User: The target is a fimbrial-type adhesion domain-containing protein from Citrobacter, possibly just one domain of it.

Target sequence: MQQQMKYVLPALCLACPAYAAEINIGGHVVASPCVVDIASQNQSVNFGQLRLNEMRADGNASAWKSFEVRLFKCPAGTTSVDVTFNGQPAVEDPTLYASTGTAANAAVQMAQDTNKAQVQGNGSSMNVLVDAQRKATFLLAGRVIVSDTTLPGTFNSLVQMNFTYR

Starting 64-residue minibinder: MTRVKIKDPKGKEFEAYFSKSGIYNPQKNNLFLLIDSNKPSEKELFEIQKKILKEQFDLTVEED

Folding the sequences together gives this model.
């Protein structure tokens, strides 16, 4: 009978949708980022007007100023945040950040607010846990350091914080 | 808060968010935290941060 010629078929059509692909789940599972809460970081770390002679009389430093950097909306798979700090080291003490302002040889010391022996200079790192409200908070403190070569003027420094999520 | 474009030394561009407290780049997961001793205007703060980004981090900020 002629059954063999009738199925001249669409067998050619299945050339290849095959694929695939959809199932190929190659990839890396990484912790998803939190969002920096820049709006609630609503003020610069601002020391206001500092008096050089008063700092020199008080151990060559300003008072510590505490501040926070907050992250929120941390995804459920993200349990902690690492930060690495980068900035221009001060010439006289590379654990401090240099100023670009008009006050020559003024510098900023940054540390963990909960342990000020833990200085966070250029290339340093710290880790904080994500809390039950899906937030992570870096508790920091800064102060201005002066020396015999410091001149009056303005202070400006920009410190880079690079976040990595676990 | 103002959206800006930041160009790295290789010419790659990123969208970032400028504020008086610093510059946030969500694509790079970084924040440039501003530490200062005065209260400049927001325009002065923008110029200060732009200058530091170029001089210390080799990043170019473009408005718009």
């Amino acid at each position: 009978m002629q059954q063999q010629m009738k199925y001249v078929l669409p067998a050619l059509c299945l050339a290849c949708p095959a694929y695939a692909a959809e199932i190929n789940i190659g990839g890396h599972v990484v912790a998803s980022p939190c969002v920096v809460d820049i709006a609630s970081q609503n003020q610069s770390v601002n020391f206001g007007q500092l008096r050089l002679n008063e700092m020199r009389a008080d151990g060559n430093a300003s008072a510590w100023k505490s501040f926070e950097v907050r992250l929120f909306k941390c995804p459920a798979g993200t349990t902690s945040v690492d930060v690495t700090f980068n900035g221009q080291p001060a010439v006289e003490d590379p654990t401090l950040y240099a100023s670009t302002g008009t006050a020559a040889n003024a510098a900023v010391q940054m540390a963990q607010d909960t342990n000020k022996a833990q200085v966070q200079g250029n290339g340093s790192s710290m880790n904080v846990l994500v809390d039950a409200q899906r937030k992570a908070t870096f508790l920091l403190a800064g102060r201005v350091i002066v020396s015999d070569t410091t001149l009056p003027g303005t202070f400006n420094s920009l410190v880079q914080m690079n976040f990595t999520y676990r | 808060m103002t959206r800006v474009k930041i160009k790295d030394p290789k010419g790659k561009e990123f969208e970032a968010y400028f504020s008086k407290s610093g510059i946030y780049n969500p694509q790079k997961n970084n924040l440039f935290l501003l530490i200062d001793s005065n209260k400049p205007s927001e325009k002065e703060l923008f110029e200060i941060q732009k200058k530091i980004l170029k001089e210390q981090f080799d990043l170019t900020v473009e408005e718009d």

What is the site like?

Expert: Binder strand 4, residues 29 to 36, pairs with the target's S157 to F163 stretch and also bonds to the backbone at V45 and F47. Binder helix 1 lies over target Q88, T100 and L158. Structures and outcomes here are computed, not measured, with each verdict on binding drawn from a modelled interface.

User: Each trial alters the template, the best design so far. The first replacement is I35Y. Binder I35 sits against target V45, F47 and V108. What happens?

Expert: Predicted affinity falls sharply. Tyrosine keeps those contacts and reaches target F67, S157 and V159, while binder L33 loses V45. The large, polar-tipped ring probably crowds a hydrophobic pocket.

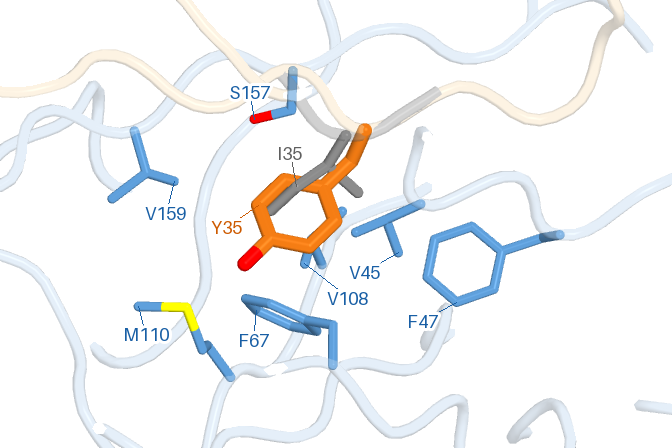
I35Y beside target V45, F47 and F67, with the old side chain gray, the new one orange and target residues blue. Dashes in these pictures mark polar contacts in a single prediction; the description keeps to bonds found in a majority of the models.

User: What about K20A with F32G? Binder loop residue K20 grazes target S44, and F32 rests on L158 and Q160.

Expert: The pair is expected to give a much weaker binder, and the model cannot place it reliably. Glycine removes a ring and may loosen the strand, but neither replacement is tested alone.

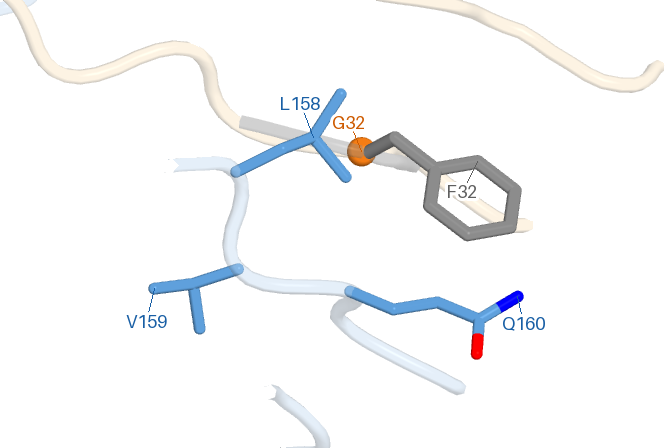
F32G near target L158, V159 and Q160.

User: In binder helix 1, Q56 leans on target Q88. How does Q56K do?

Expert: It is predicted to impair binding. Lysine only brushes Q88 and T100, so the neutral amide may fit this polar edge better.

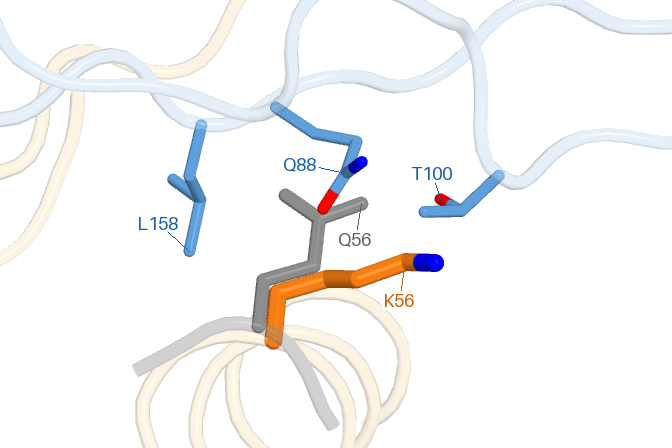
Q56K near target Q88 and T100.

User: Binder L33 contacts target V45, F67 and M161. And L33F?

Expert: That is predicted to destabilize the complex. The ring reaches target Q43 and V69 but loses M161, suggesting that it is too bulky to sit as leucine does.

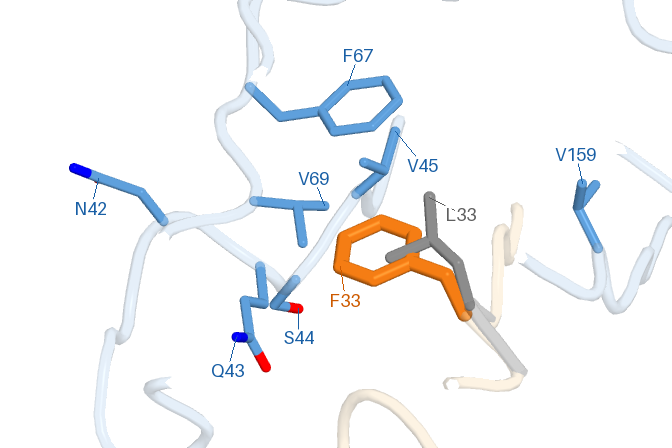
L33F among target Q43, V45, F67 and V69.

User: Take I52Y with Q56E, both in the binder's helix. I52 touches target T100 and L158, and Q56 touches Q88.

Expert: Predicted affinity drops steeply, and no dependable bound arrangement emerges. Added bulk, added charge or both could be responsible.

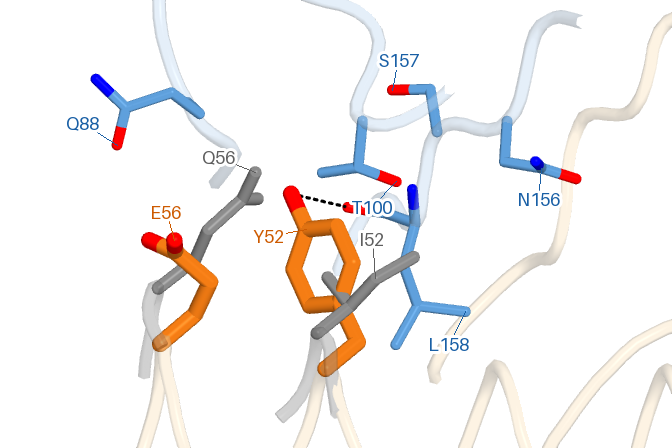
I52Y and Q56E near target Q88, T100 and L158.

User: Binder D36 pairs with the target backbone at V45 and F47 and hydrogen-bonds to N46. What does D36E do?

Expert: A weaker binder is expected. Glutamate retains those contacts and adds a hydrogen bond to target S44, so the contacts don't explain the loss.

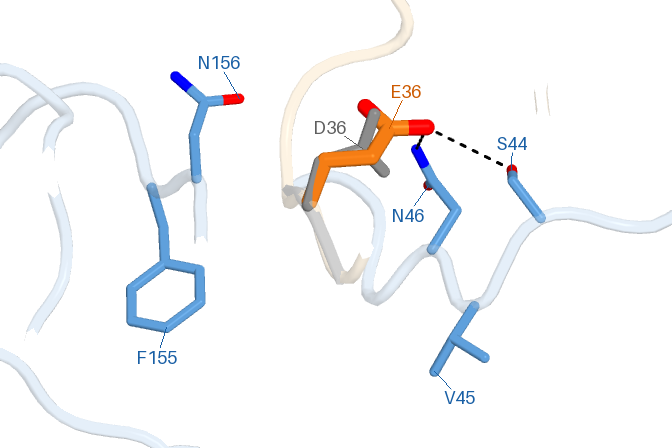
D36E beside target S44, V45 and N46.

User: How about L31K? Binder L31 nestles against target V69, M161 and F163.

Expert: Predicted affinity falls. The backbone bond to M161 survives, but the side-chain packing disappears. A charged amine probably suits this hydrophobic patch poorly.

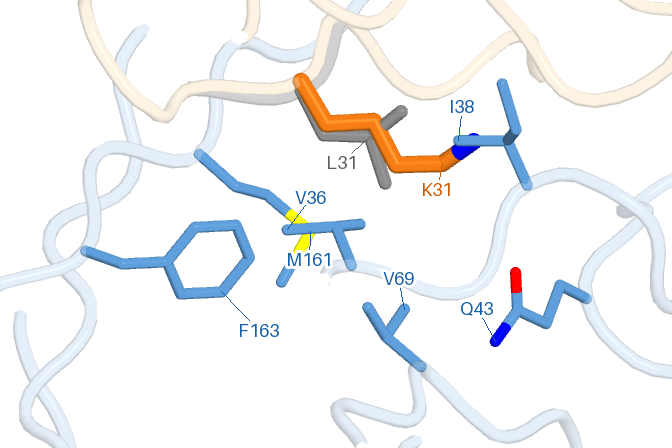
L31K near target V69, M161 and F163.

User: Suppose I35V and I52A come together. Binder I35 meets target V45, F47 and V108, while I52 meets T100 and L158.

Expert: They are predicted to destabilize the complex greatly. Both smaller residues keep their partners, though perhaps less snugly, and binder N29 loses target F163 and Y165. The blame cannot be divided between them.

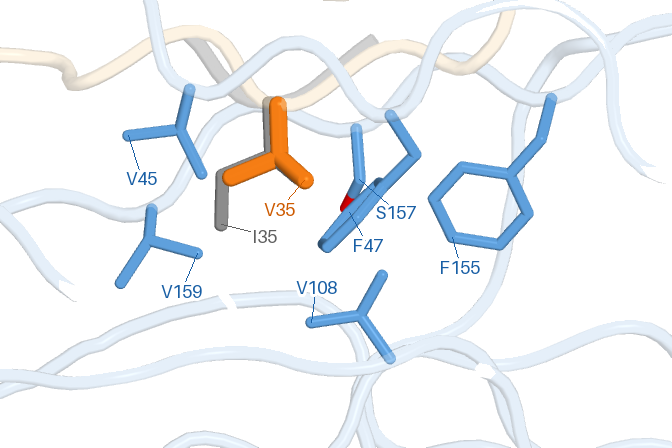
I35V among target V45, F47 and V108.

User: What of D36T, at the binder aspartate that bonds to target N46?

Expert: It is predicted to improve binding, and becomes the template. Threonine keeps the backbone pairing with V45 and F47 while giving up the N46 contacts. Its branched side chain favors strands, which may explain why it does better than either acid.

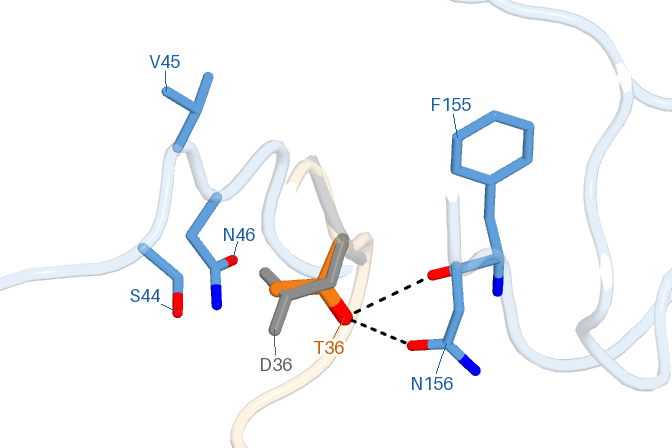
D36T beside target V45 and N46.

User: At the strand's other end, binder N29 pairs with target F163 and touches Y165. What follows from N29Q?

Expert: Predicted affinity rises, so Q29 joins T36 in the template. Glutamine keeps the old contacts, hydrogen-bonds to Y165 and meets target P33. Its extra reach is the likely advantage.

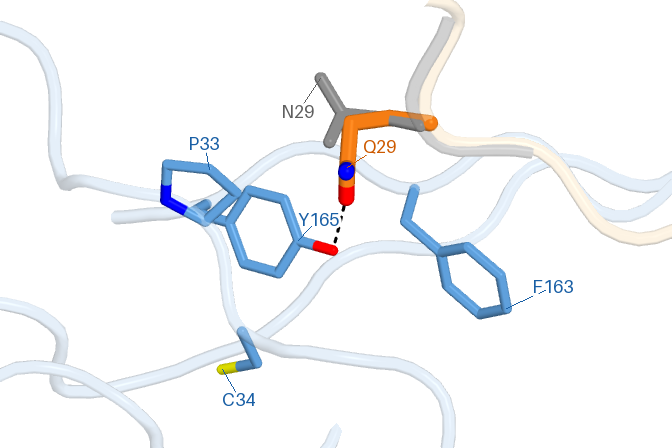
N29Q near target P33, F163 and Y165.

User: Binder L45, in the helix, only skims target S44. Does L45K matter?

Expert: Predicted binding is about the same, and the template stays. Lysine also skims S44, so this position probably contributes little.

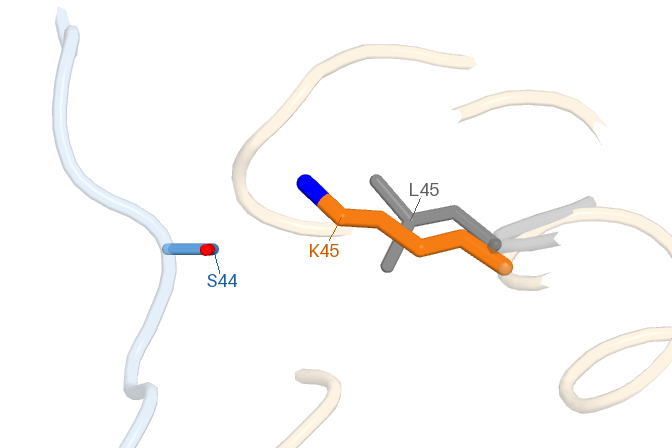
L45K near target S44.

User: Next is L31F with L34H. In the template, binder L31 touches target V69 and F163. L34 touches S44 and L158 and has a backbone bond to V45.

Expert: The pair is predicted to stabilize the complex, and both are carried forward. F31 keeps its hydrophobic partners and adds target Q41, which binder S19 now also engages. H34 loses S44 and V45, keeps L158 and hydrogen-bonds to N156. Fuller packing or the new bonds could help, but neither replacement can be credited alone.

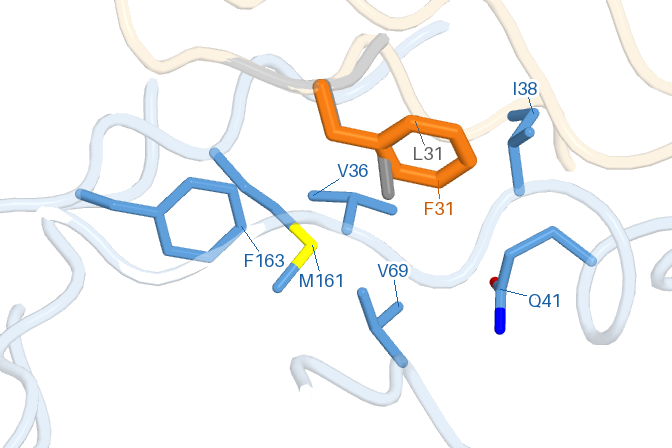
L31F among target Q41, V69 and F163.

User: And S37G with I52N? Binder loop residue S37 rests on target F155 and bonds to its backbone. I52 now contacts T100, N156, S157 and L158.

Expert: Together they are predicted to impair binding. G37 retains only the backbone pairing. N52 hydrogen-bonds to T100 but loses N156 and S157. A looser loop or a more polar helix face might account for it.

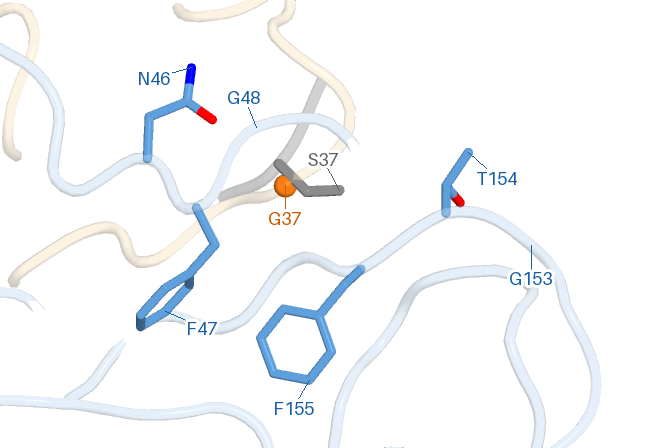
S37G near target T154 and F155.

User: Consider Q29E with L33H. Binder Q29 engages target P33, F163 and Y165, and L33 touches F67 and M161.

Expert: This is expected to be a weaker binder. E29 keeps glutamine's contacts, while H33 trades M161 for V45. A polar ring may fit badly there, though the new charge at 29 could also matter.

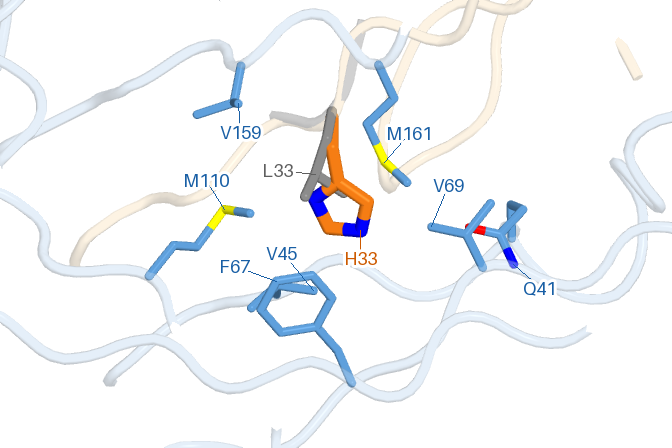
L33H among target V45, F67 and M161.

User: Binder F57, in the helix, lies against target Q160. What about F57Y?

Expert: Predicted affinity hardly moves, so F57 stays. Tyrosine adds hydrogen bonds to the target backbone at N86 and L158, but these may merely replace bonds to water.

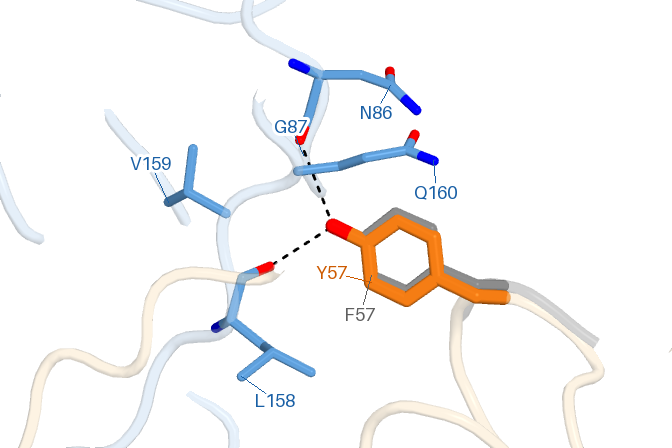
F57Y near target N86, L158 and Q160.

User: What does L33A do, given binder L33's contacts with target F67 and M161?

Expert: Binding is predicted to be essentially unchanged, and the template keeps leucine. Alanine loses both contacts but still pairs with V159, and binder I35 picks up F67. This position seems to tolerate empty space better than a ring.

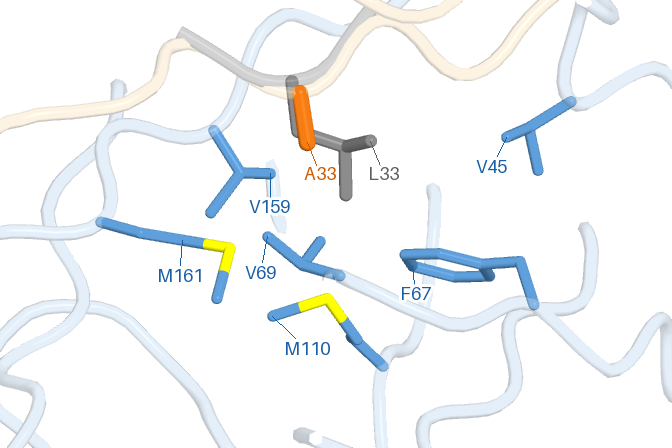
L33A near target F67, V159 and M161.

User: Binder N30 sits against target N162. How does N30P fare?

Expert: Predicted affinity falls a long way. Proline loses N162 and only grazes Q160, and binder S19 and K20 lose contacts too. With its constrained backbone and no amide hydrogen, proline probably distorts the strand.

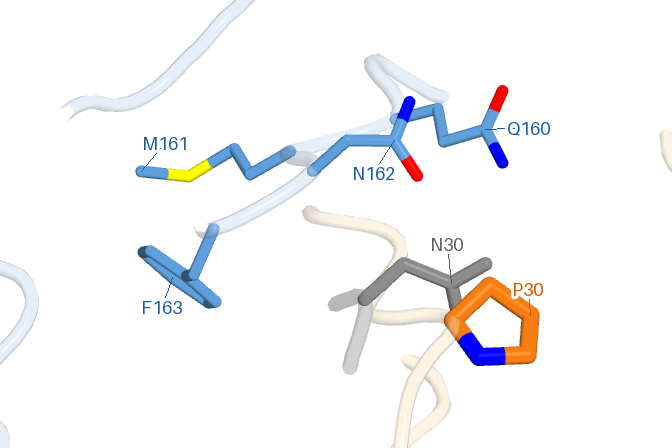
N30P near target Q160 and N162.

User: In binder strand 2, S19 touches target I38 and Q41 and hydrogen-bonds to the Q41 backbone. And S19H?

Expert: It is predicted to destabilize the complex. Histidine keeps only I38, and binder S21 also loses its bonds to the Q41 backbone. The larger ring likely pushes this segment away.

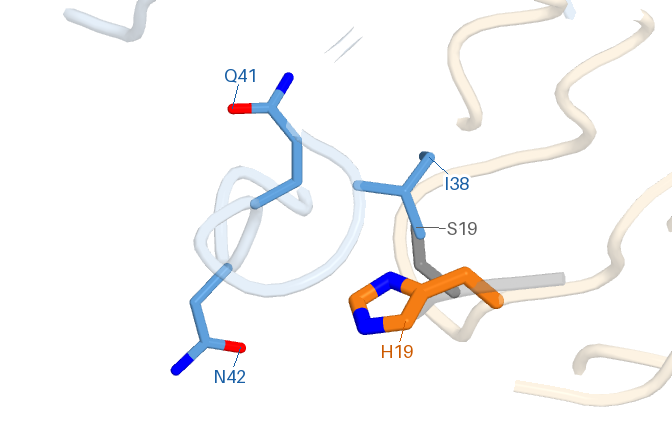
S19H beside target I38 and Q41.

User: Which design is best overall?

Expert: The template carrying N29Q, L31F, L34H and D36T. It is expected to be a much stronger binder than the start, and its interface is modelled with confidence.

Final sequence: MTRVKIKDPKGKEFEAYFSKSGIYNPQKQNFFLHITSNKPSEKELFEIQKKILKEQFDLTVEED

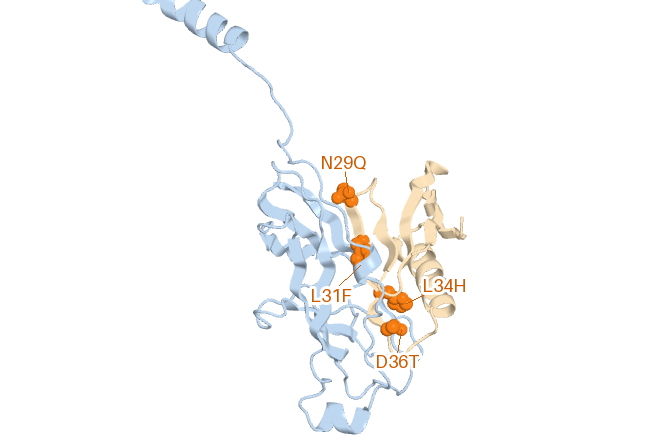
The whole final complex, with the target pale blue, the binder pale orange and side chains that differ from the start as orange spheres.

User: So what does this target want from a binder?

Expert: The predictions favor an unbroken binder strand from 29 to 36, paired with the target backbone. They favor glutamine at 29, reaching target Y165, and a hydrophobic residue at 31, against V69 and F163. Position 33 takes leucine or alanine, 35 suits isoleucine against V45, F47 and V108, and 36 prefers threonine to an acid. Histidine at 34 is supported only alongside F31.

Outside the strand, they favor a small serine at binder 19 and glutamine over lysine at 56. Binder F32, S37 and I52 look worth keeping, though they change only in paired replacements. The predictions argue against proline at 30, lysine at 31 and bulky rings at 19, 33 or 35. Extra contacts alone do not ensure higher predicted affinity.